Mutating a minibinder against an Asp23/Gls24 family protein

An arginine near the start of a helix stands out in this site, with a proline and a leucine just before it and an open strand edge nearby. The target is an Asp23/Gls24 family envelope stress response protein from the Terrabacteria group, possibly a single domain of it. Nothing here is assayed: every structure and every effect on binding is a model's prediction.

Target sequence: MGEEILLEGLGVAPSVLETIATLAAEGVEGVAAVSSRPVAGLVGKQSSRGVSVEVGDGGALSVAVHVTVLYGKPLRQVAEDVKAAIADAMRAQTGHEVGAVDVFIDGIVFPEQ

Starting binder, 72 residues: SNRFRVRISEKSLKQLAKYYKKEGISLEIIGDIVEITDKKGKTYTAPKESHTRIMNIVDGIAFGYPEYLFLP

Here is the predicted structure of the unmutated complex.
């Protein structure tokens, strides 16, 4: 029983949760991309297109998201907007609260091209 | 309420350092500390593992948000 193919009580496939989080993050101003590759050392689900979703204590979701930022506003604002977008999308589309969001800035694009 | 952490890759920190050098802002990793120096020569430090603090300092200097310089 090491797999979390379906979250308990949700009836939602893990790939759907990852898609929800990916699309939410991609919609944030200042996000150039959600990474399509797992970070080295991430072992487990094959959902690692830059997002992982786990069930935490009490059924709340823990989300890790890897982004490339398009530089143009404070990084803090981009990261907070990503957190808010993911939390809002998860609540709206799955009914589950997000208990934790880790935002990984893996690269930056500077727009002076 | 929700736990929120920002992690900045070493690649991204190096990208920022290189970009800001052209803008007259220094960002250096010195042992266990990141040292950031603004255009006026004022220096701010944070533990290199304190990515949120580093981000706040960089954002505050780069975008002119002095309130960010006081965020943890």
């Amino acid at each position: 029983m090491g797999e979390e193919i379906l979250l308990e009580g949700l009836g939602v496939a893990p790939s759907v949760l990852e898609t929800i989080a990916t699309l939410a993050a991609e919609g944030v101003e200042g996000v150039a991309a959600v990474s399509s590759r797992p970070v080295a050392g991430l072992v487990g689900k094959q959902s690692s297109r830059g997002v992982s979703v786990e069930v935490g204590d009490g059924g709340a979701l823990s989300v890790a998201v890897h982004v490339t930022v398009l530089y143009g506003k404070p990084l803090r604002q981009v990261a907070e907007d990503v957190k808010a977008a993911i939390a809002d999308a998860m609540r709206a589309q799955t009914g589950h609260e997000v208990g934790a969001v880790d935002v990984f800035i893996d690269g930056i694009v500077f727009p002076e091209q | 309420s929700n736990r929120f952490r920002v992690r900045i890759s070493e690649k991204s920190l190096k990208q920022l350092a290189k970009y800001y050098k052209k803008e007259g802002i220094s960002l250096e990793i010195i042992g266990d500390i990141v040292e950031i120096t603004d255009k006026k020569g004022k220096t701010y430090t944070a533990p290199k593992e304190s990515h949120t603090r580093i981000m706040n300092i960089v954002d505050g200097i780069a975008f002119g948000y002095p309130e960010y310089l006081f965020l943890p």

The binder's first strand pairs with the target's edge at V101 to I105. Its first helix covers target Y71, I108 and F110, and its second meets target P74, L75 and R76. Each mutant is built on, and compared with, the working design, meaning the best so far.

1. On this prediction, V6L/D59K would make binding much weaker. No reliable complex emerges. Binder V6, in the strand, had rested against target I105, while D59, in the second helix, hydrogen-bonded to the backbone of target L75 and R76. A carboxylate suits the exposed amides at a helix start and lysine does not, a plausible cause, though the larger leucine may contribute.

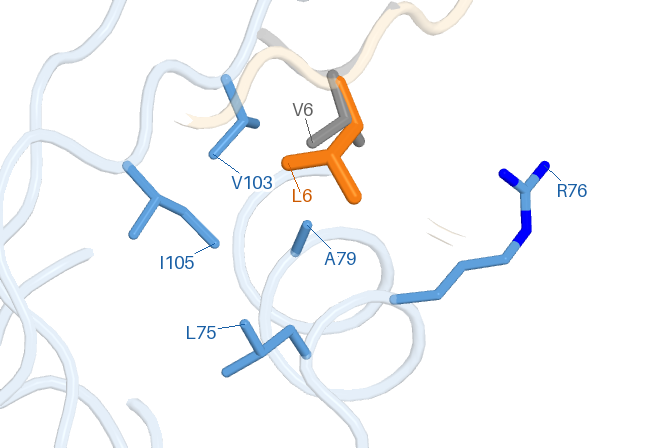
V6L near target L75, V103 and I105, with the old side chain gray, the new one orange and target residues blue. Only one of the repeated predictions is pictured each time, with dashes for its possible hydrogen bonds; some don't hold up in repeat predictions, and the text doesn't count them.

2. With S12V/L16Y in place, predicted binding is weaker than for the working design. In the first helix, valine lacks the hydroxyl with which S12 bonded to the backbone of target I105 and G107. Y16 trades target Y71 for L75, and binder S9 loses backbone-directed bonds too. The loss of this polar network may be the cost.

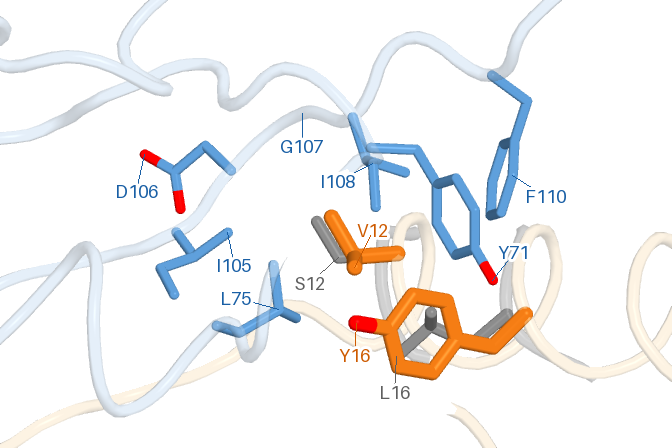
S12V/L16Y with target Y71, L75, I105 to I108 and F110.

3. For the V6M/Y65N mutant, the computed affinity declines. Methionine reaches beyond target I105 to R76 and A79, but the loop asparagine gives up the tyrosine's contact with target P74. Binder R3 also loses its salt bridge to target D102. The extra reach apparently fails to repay these losses.

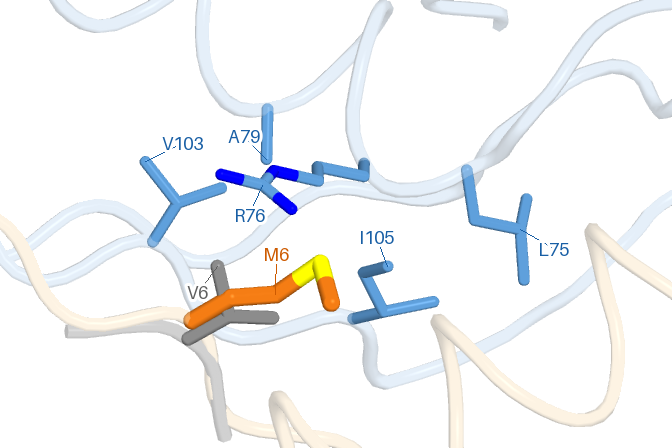
V6M among target L75, R76, A79, V103 and I105.

4. S9H/Q15E is predicted to weaken binding. In the loop after the strand, H9 keeps its main-chain pairing with target I105 but loses the serine's side-chain bonds to the backbone of I105 and D106. E15 retains only target F110, and binder S12 loses its hydrogen bonds. Histidine may be too bulky for this turn, although its effect is not isolated.

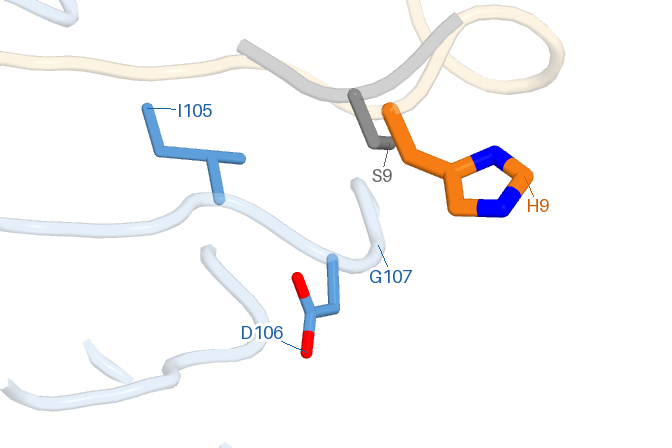
S9H beside target I105, D106 and G107.

5. With R7N/L16E in place, modelled binding is far weaker than for the working design. The binder no longer settles convincingly on the target. Its R7 had paired with the target strand and lain against F104, and its L16 had nestled among target Y71, I108 and F110. Burying a carboxylate in that greasy patch is probably costly, and asparagine is also a poor strand former.

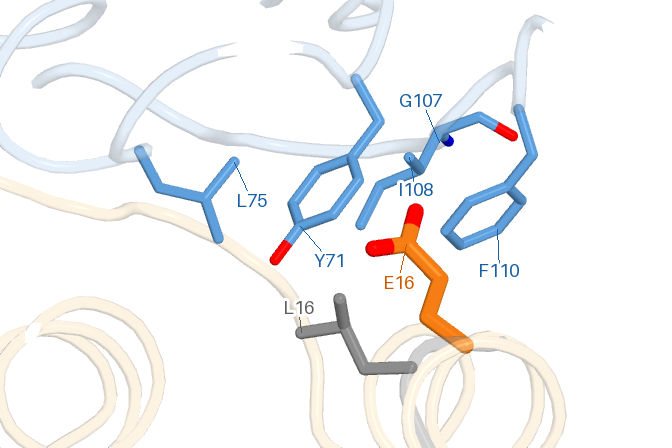
L16E, overlaid on the earlier pose, with target Y71, L75, I108 and F110.

6. For the Y19Q/N56D mutant, the predicted affinity improves. In the second helix, D56 turns a hydrogen bond with target R76 into a salt bridge, and binder T52 now touches that arginine too. Q19 keeps target F110 and exchanges Y71 for Q113, while binder Y20 loses its bond to Y71. Charge pairing may help, but either mutation could be responsible. Both enter the working design.

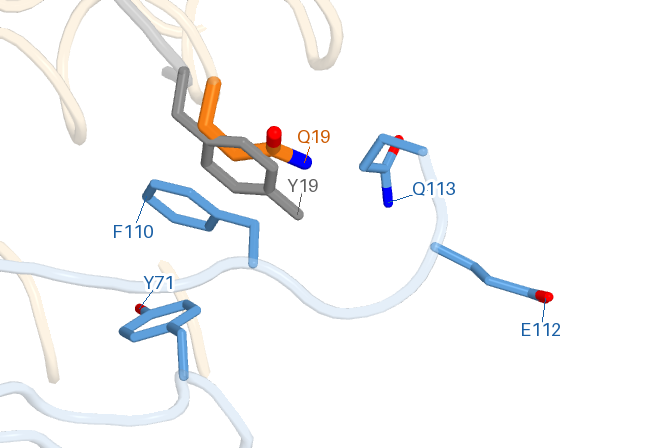
Y19Q with target Y71, F110, E112 and Q113.

7. On this prediction, R3M/Q15K would make binding weaker. Near the binder's N-terminus, M3 preserves the main-chain bonds to target G99 and V101 but cannot form a salt bridge with D102. K15 makes the same contacts as glutamine. The missing charge pair is the most visible change, though binder S9 also slips off target D106.

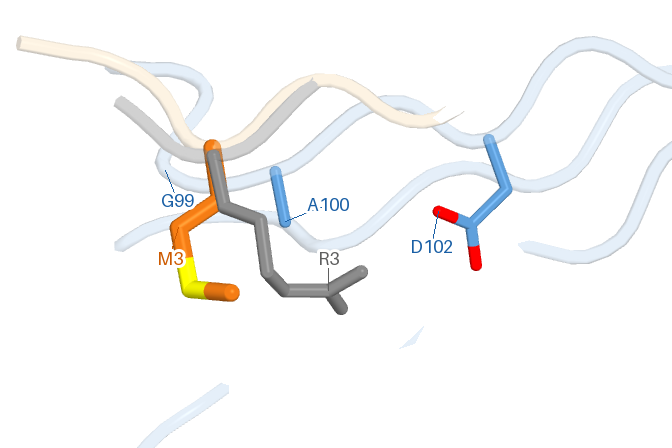
R3M near target G99, A100 and D102.

8. With I8L/S12D in place, computed binding is about the same as for the working design. The binder repositions, moving loop residue 8 from target I105 to G107 and I108. D12 only grazes the target, while binder R3 leaves target G99 and V101 for D102. New N-terminal contacts may offset the serine's lost bonds. Neither mutation is kept.

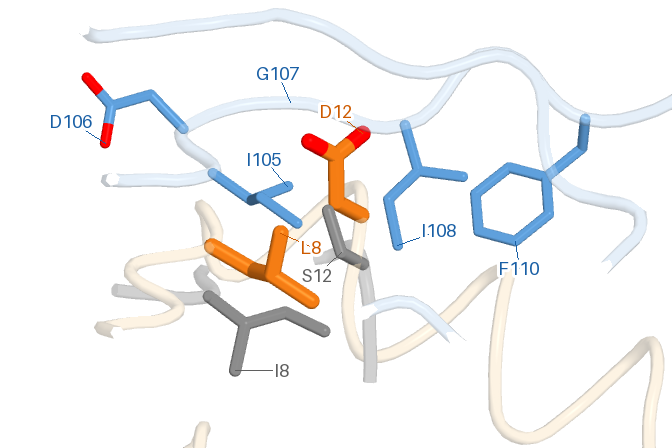
I8L/S12D with target I105 to I108 and F110, the old binder overlaid on the new pose.

9. For the R5K/F63Y mutant, the modelled affinity declines. K5 keeps the strand pairing but loses side-chain contact with target D102. In the second helix, Y63 gains hydrogen bonds to the backbone of target G72 and K73 while leaving Y71. Those bonds may only replace ones to water, but the contacts do not settle the cause.

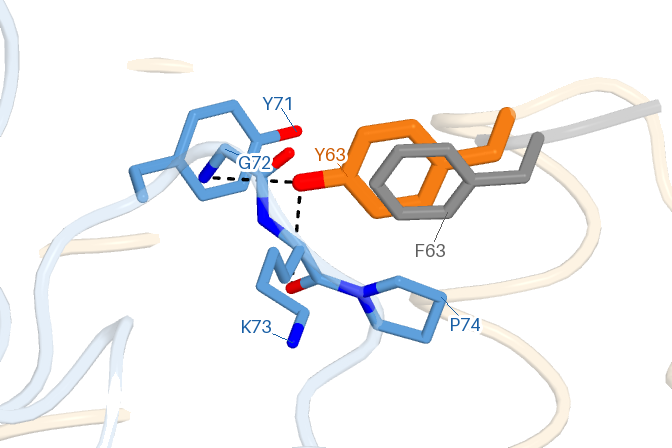
F63Y against target Y71, G72, K73 and P74.

10. N2S/Q15R is predicted to leave binding essentially unchanged. Binder N2 had hardly met the target, whereas serine bonds to target K83 and the V101 backbone. R15 loses target I108 but keeps F110. The binder slides, bringing its R3 opposite target V103, and gains and losses seem to cancel. The working design stands.

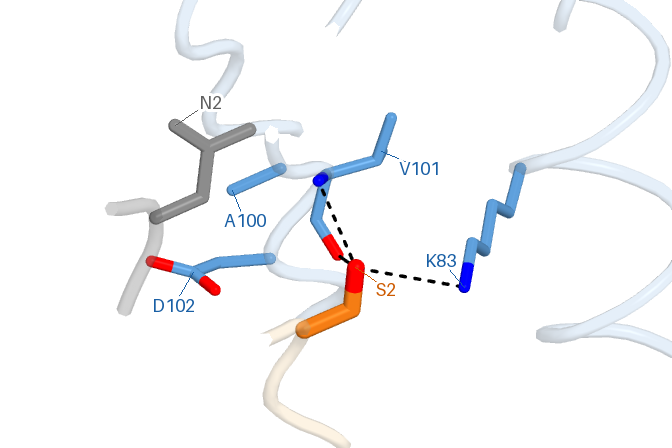
N2S with target K83, A100, V101 and D102, the old binder overlaid on the new pose.

11. With Y20Q/D56S in place, predicted binding roughly matches that of the working design. Binder residue 20 only brushes target Y71 in either form. S56 replaces the salt bridge to target R76 with a hydrogen bond, and the N-terminal segment moves again. The salt bridge thus looks dispensable, at least in this arrangement. Neither mutation is adopted.

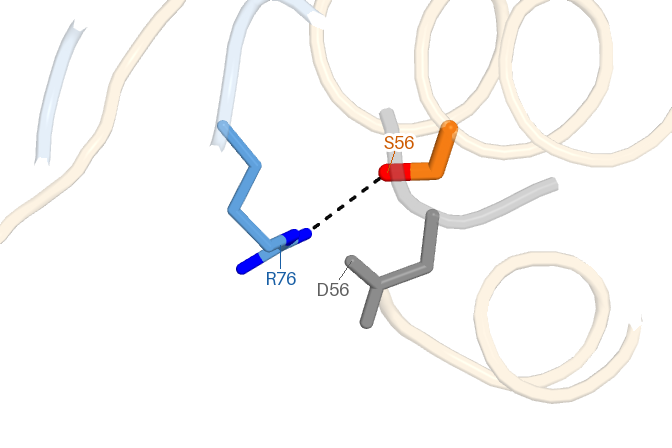
D56S facing target R76.

12. For the R3S/Q15Y mutant, the computed affinity falls steeply. S3 retains its main-chain bonds but loses both target A100 and the salt bridge to D102. Y15 still covers target I108 and F110, without bonding to the I108 backbone. Binder S9 and T52 also lose contacts. Several small losses may add up, though they do not clearly explain so large a drop.

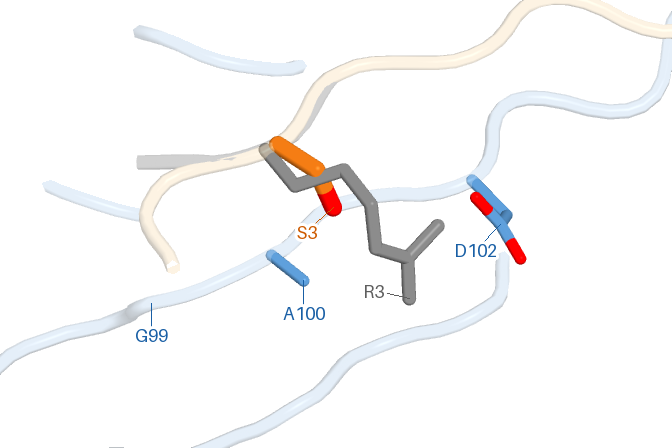
R3S near target G99, A100 and D102.

13. On this prediction, R7K/Q15L would make binding weaker. K7 reproduces the arginine's strand pairing and its contact with target F104. L15 loses the bond to the target I108 backbone and largely withdraws from the surface. Since R15 lost that bond without penalty, the departure from target F110 may matter more.

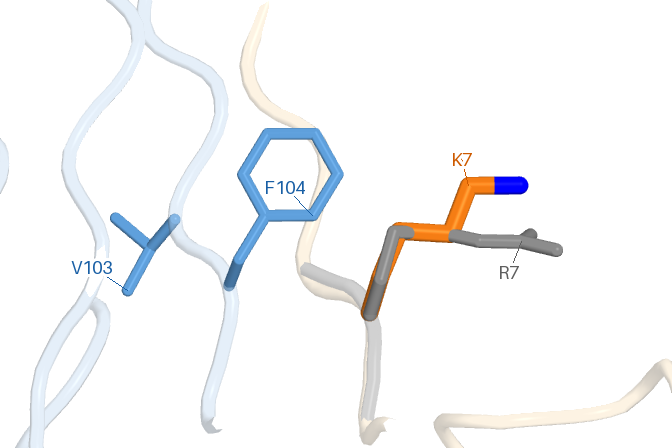
R7K beside target V103 and F104.

14. With K22S/F63E in place, modelled binding is about level with the working design. Binder K22, in the first helix, had little contact to lose. E63 keeps only target P74 from the stretch that phenylalanine covered, while binder Q19 and E23 pick up target Y71, perhaps compensating. Binder R3 loses its salt bridge here with no net cost. The working design is retained.

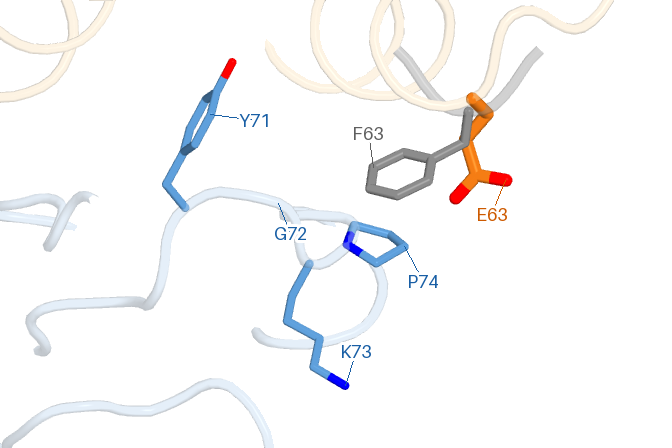
F63E against target Y71, G72, K73 and P74.

15. For the Q19D/D59K mutant, the predicted affinity drops sharply. No dependable binding arrangement is found. Binder Q19 had touched target F110 and Q113, and D59 had bonded to the backbone of target L75 and R76. Both mutants containing D59K end this way, which implicates a lysine placed against backbone amides and beside an arginine, although it is never tested alone.

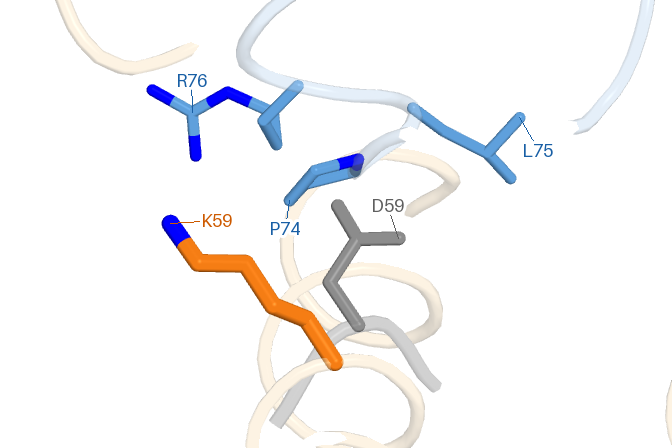
D59K, overlaid on the earlier pose, with target P74, L75 and R76.

16. R5E/L71I is predicted to strengthen binding. The binder's strand slides by two residues, so E5 pairs with target V103 and I105 and lies against F104, away from acidic D102. Binder S1, N2 and R3 now engage D102, and I71, in the binder's tail, gains target R76. Charge repulsion may favor this register, but similar slides occur without a gain, so neither mutation can claim the credit. Both join the working design.

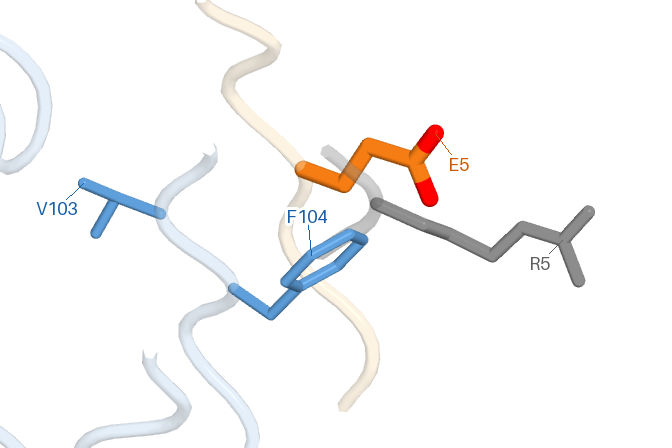
R5E with target V103 and F104, the old binder overlaid on the new pose.

17. With R3K/Y20F in place, computed binding is weaker than for the working design. Binder R3 had lain across target D102 and F104 and paired with V103. Lysine instead pairs with V101, and binder S1 and N2 lose contacts. F20 still touches target Y71, so the strand's backward slip is the likelier explanation.

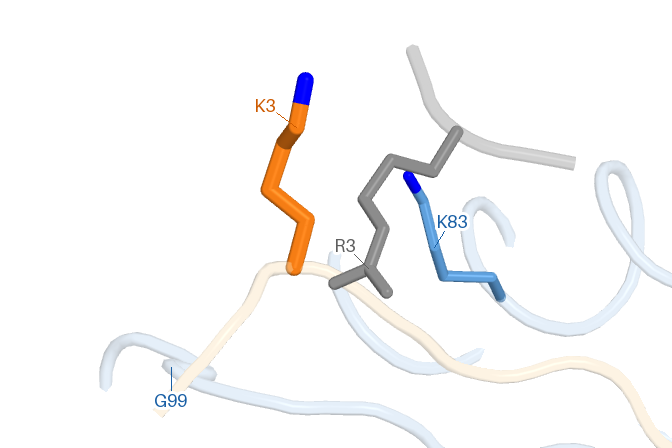
R3K with target K83 and G99, the old binder overlaid on the new pose.

18. For the S1G/Q19E mutant, the modelled affinity holds steady. Glycine gives up the serine's hydrogen bond to target D102, while E19 keeps target Y71 and F110 and adds a bond to Q113. These peripheral changes may balance, or both may matter little. Neither is carried forward.

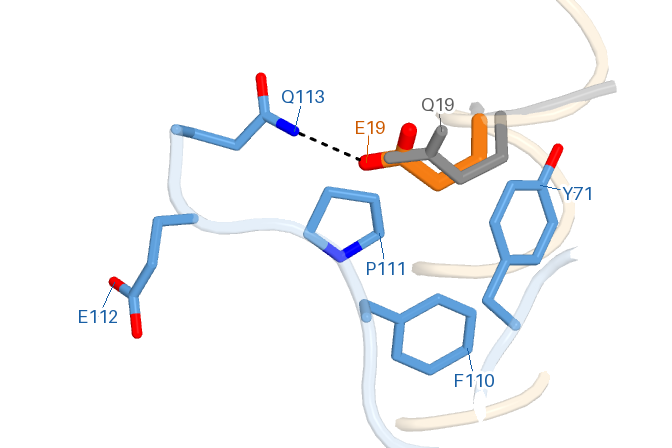
Q19E with target Y71 and F110 to Q113.

The best design overall is mutant 16, which carries R5E/Y19Q/N56D/L71I and is predicted to bind better than the starting binder.

Final sequence: SNRFEVRISEKSLKQLAKQYKKEGISLEIIGDIVEITDKKGKTYTAPKESHTRIMDIVDGIAFGYPEYLFIP

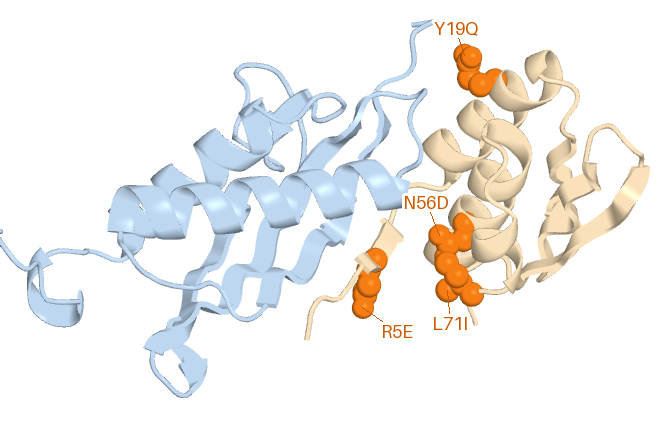
The final complex, with the target pale blue, the binder pale orange and side chains that differ from the start as orange spheres.

Because mutations come in pairs, preferences at single positions remain inferences. The predictions favor a binder strand paired with target V103 and I105, with F4 against target L75, A79 and I105. Arginine is preferred at binder position 3, near target D102 and F104, as every mutant replacing it fares worse. Glutamate suits position 5 in the shifted register.

In the binder's first helix, the predictions favor leucine at 16 for the hydrophobic patch of target Y71, I108 and F110, with glutamine at 15 and glutamine or glutamate at 19 along its rim. In the second, they favor aspartate at 59 against the backbone at target L75, and aspartate or serine at 56 toward target R76. Binder F63 and Y65 cover target P74, although position 63 can accept glutamate.

The clearest things to avoid are a positive charge at binder position 59 and a buried carboxylate at 16. Histidine at 9 and valine at 12 also look unfavorable, and added contacts alone do not reliably improve predicted binding.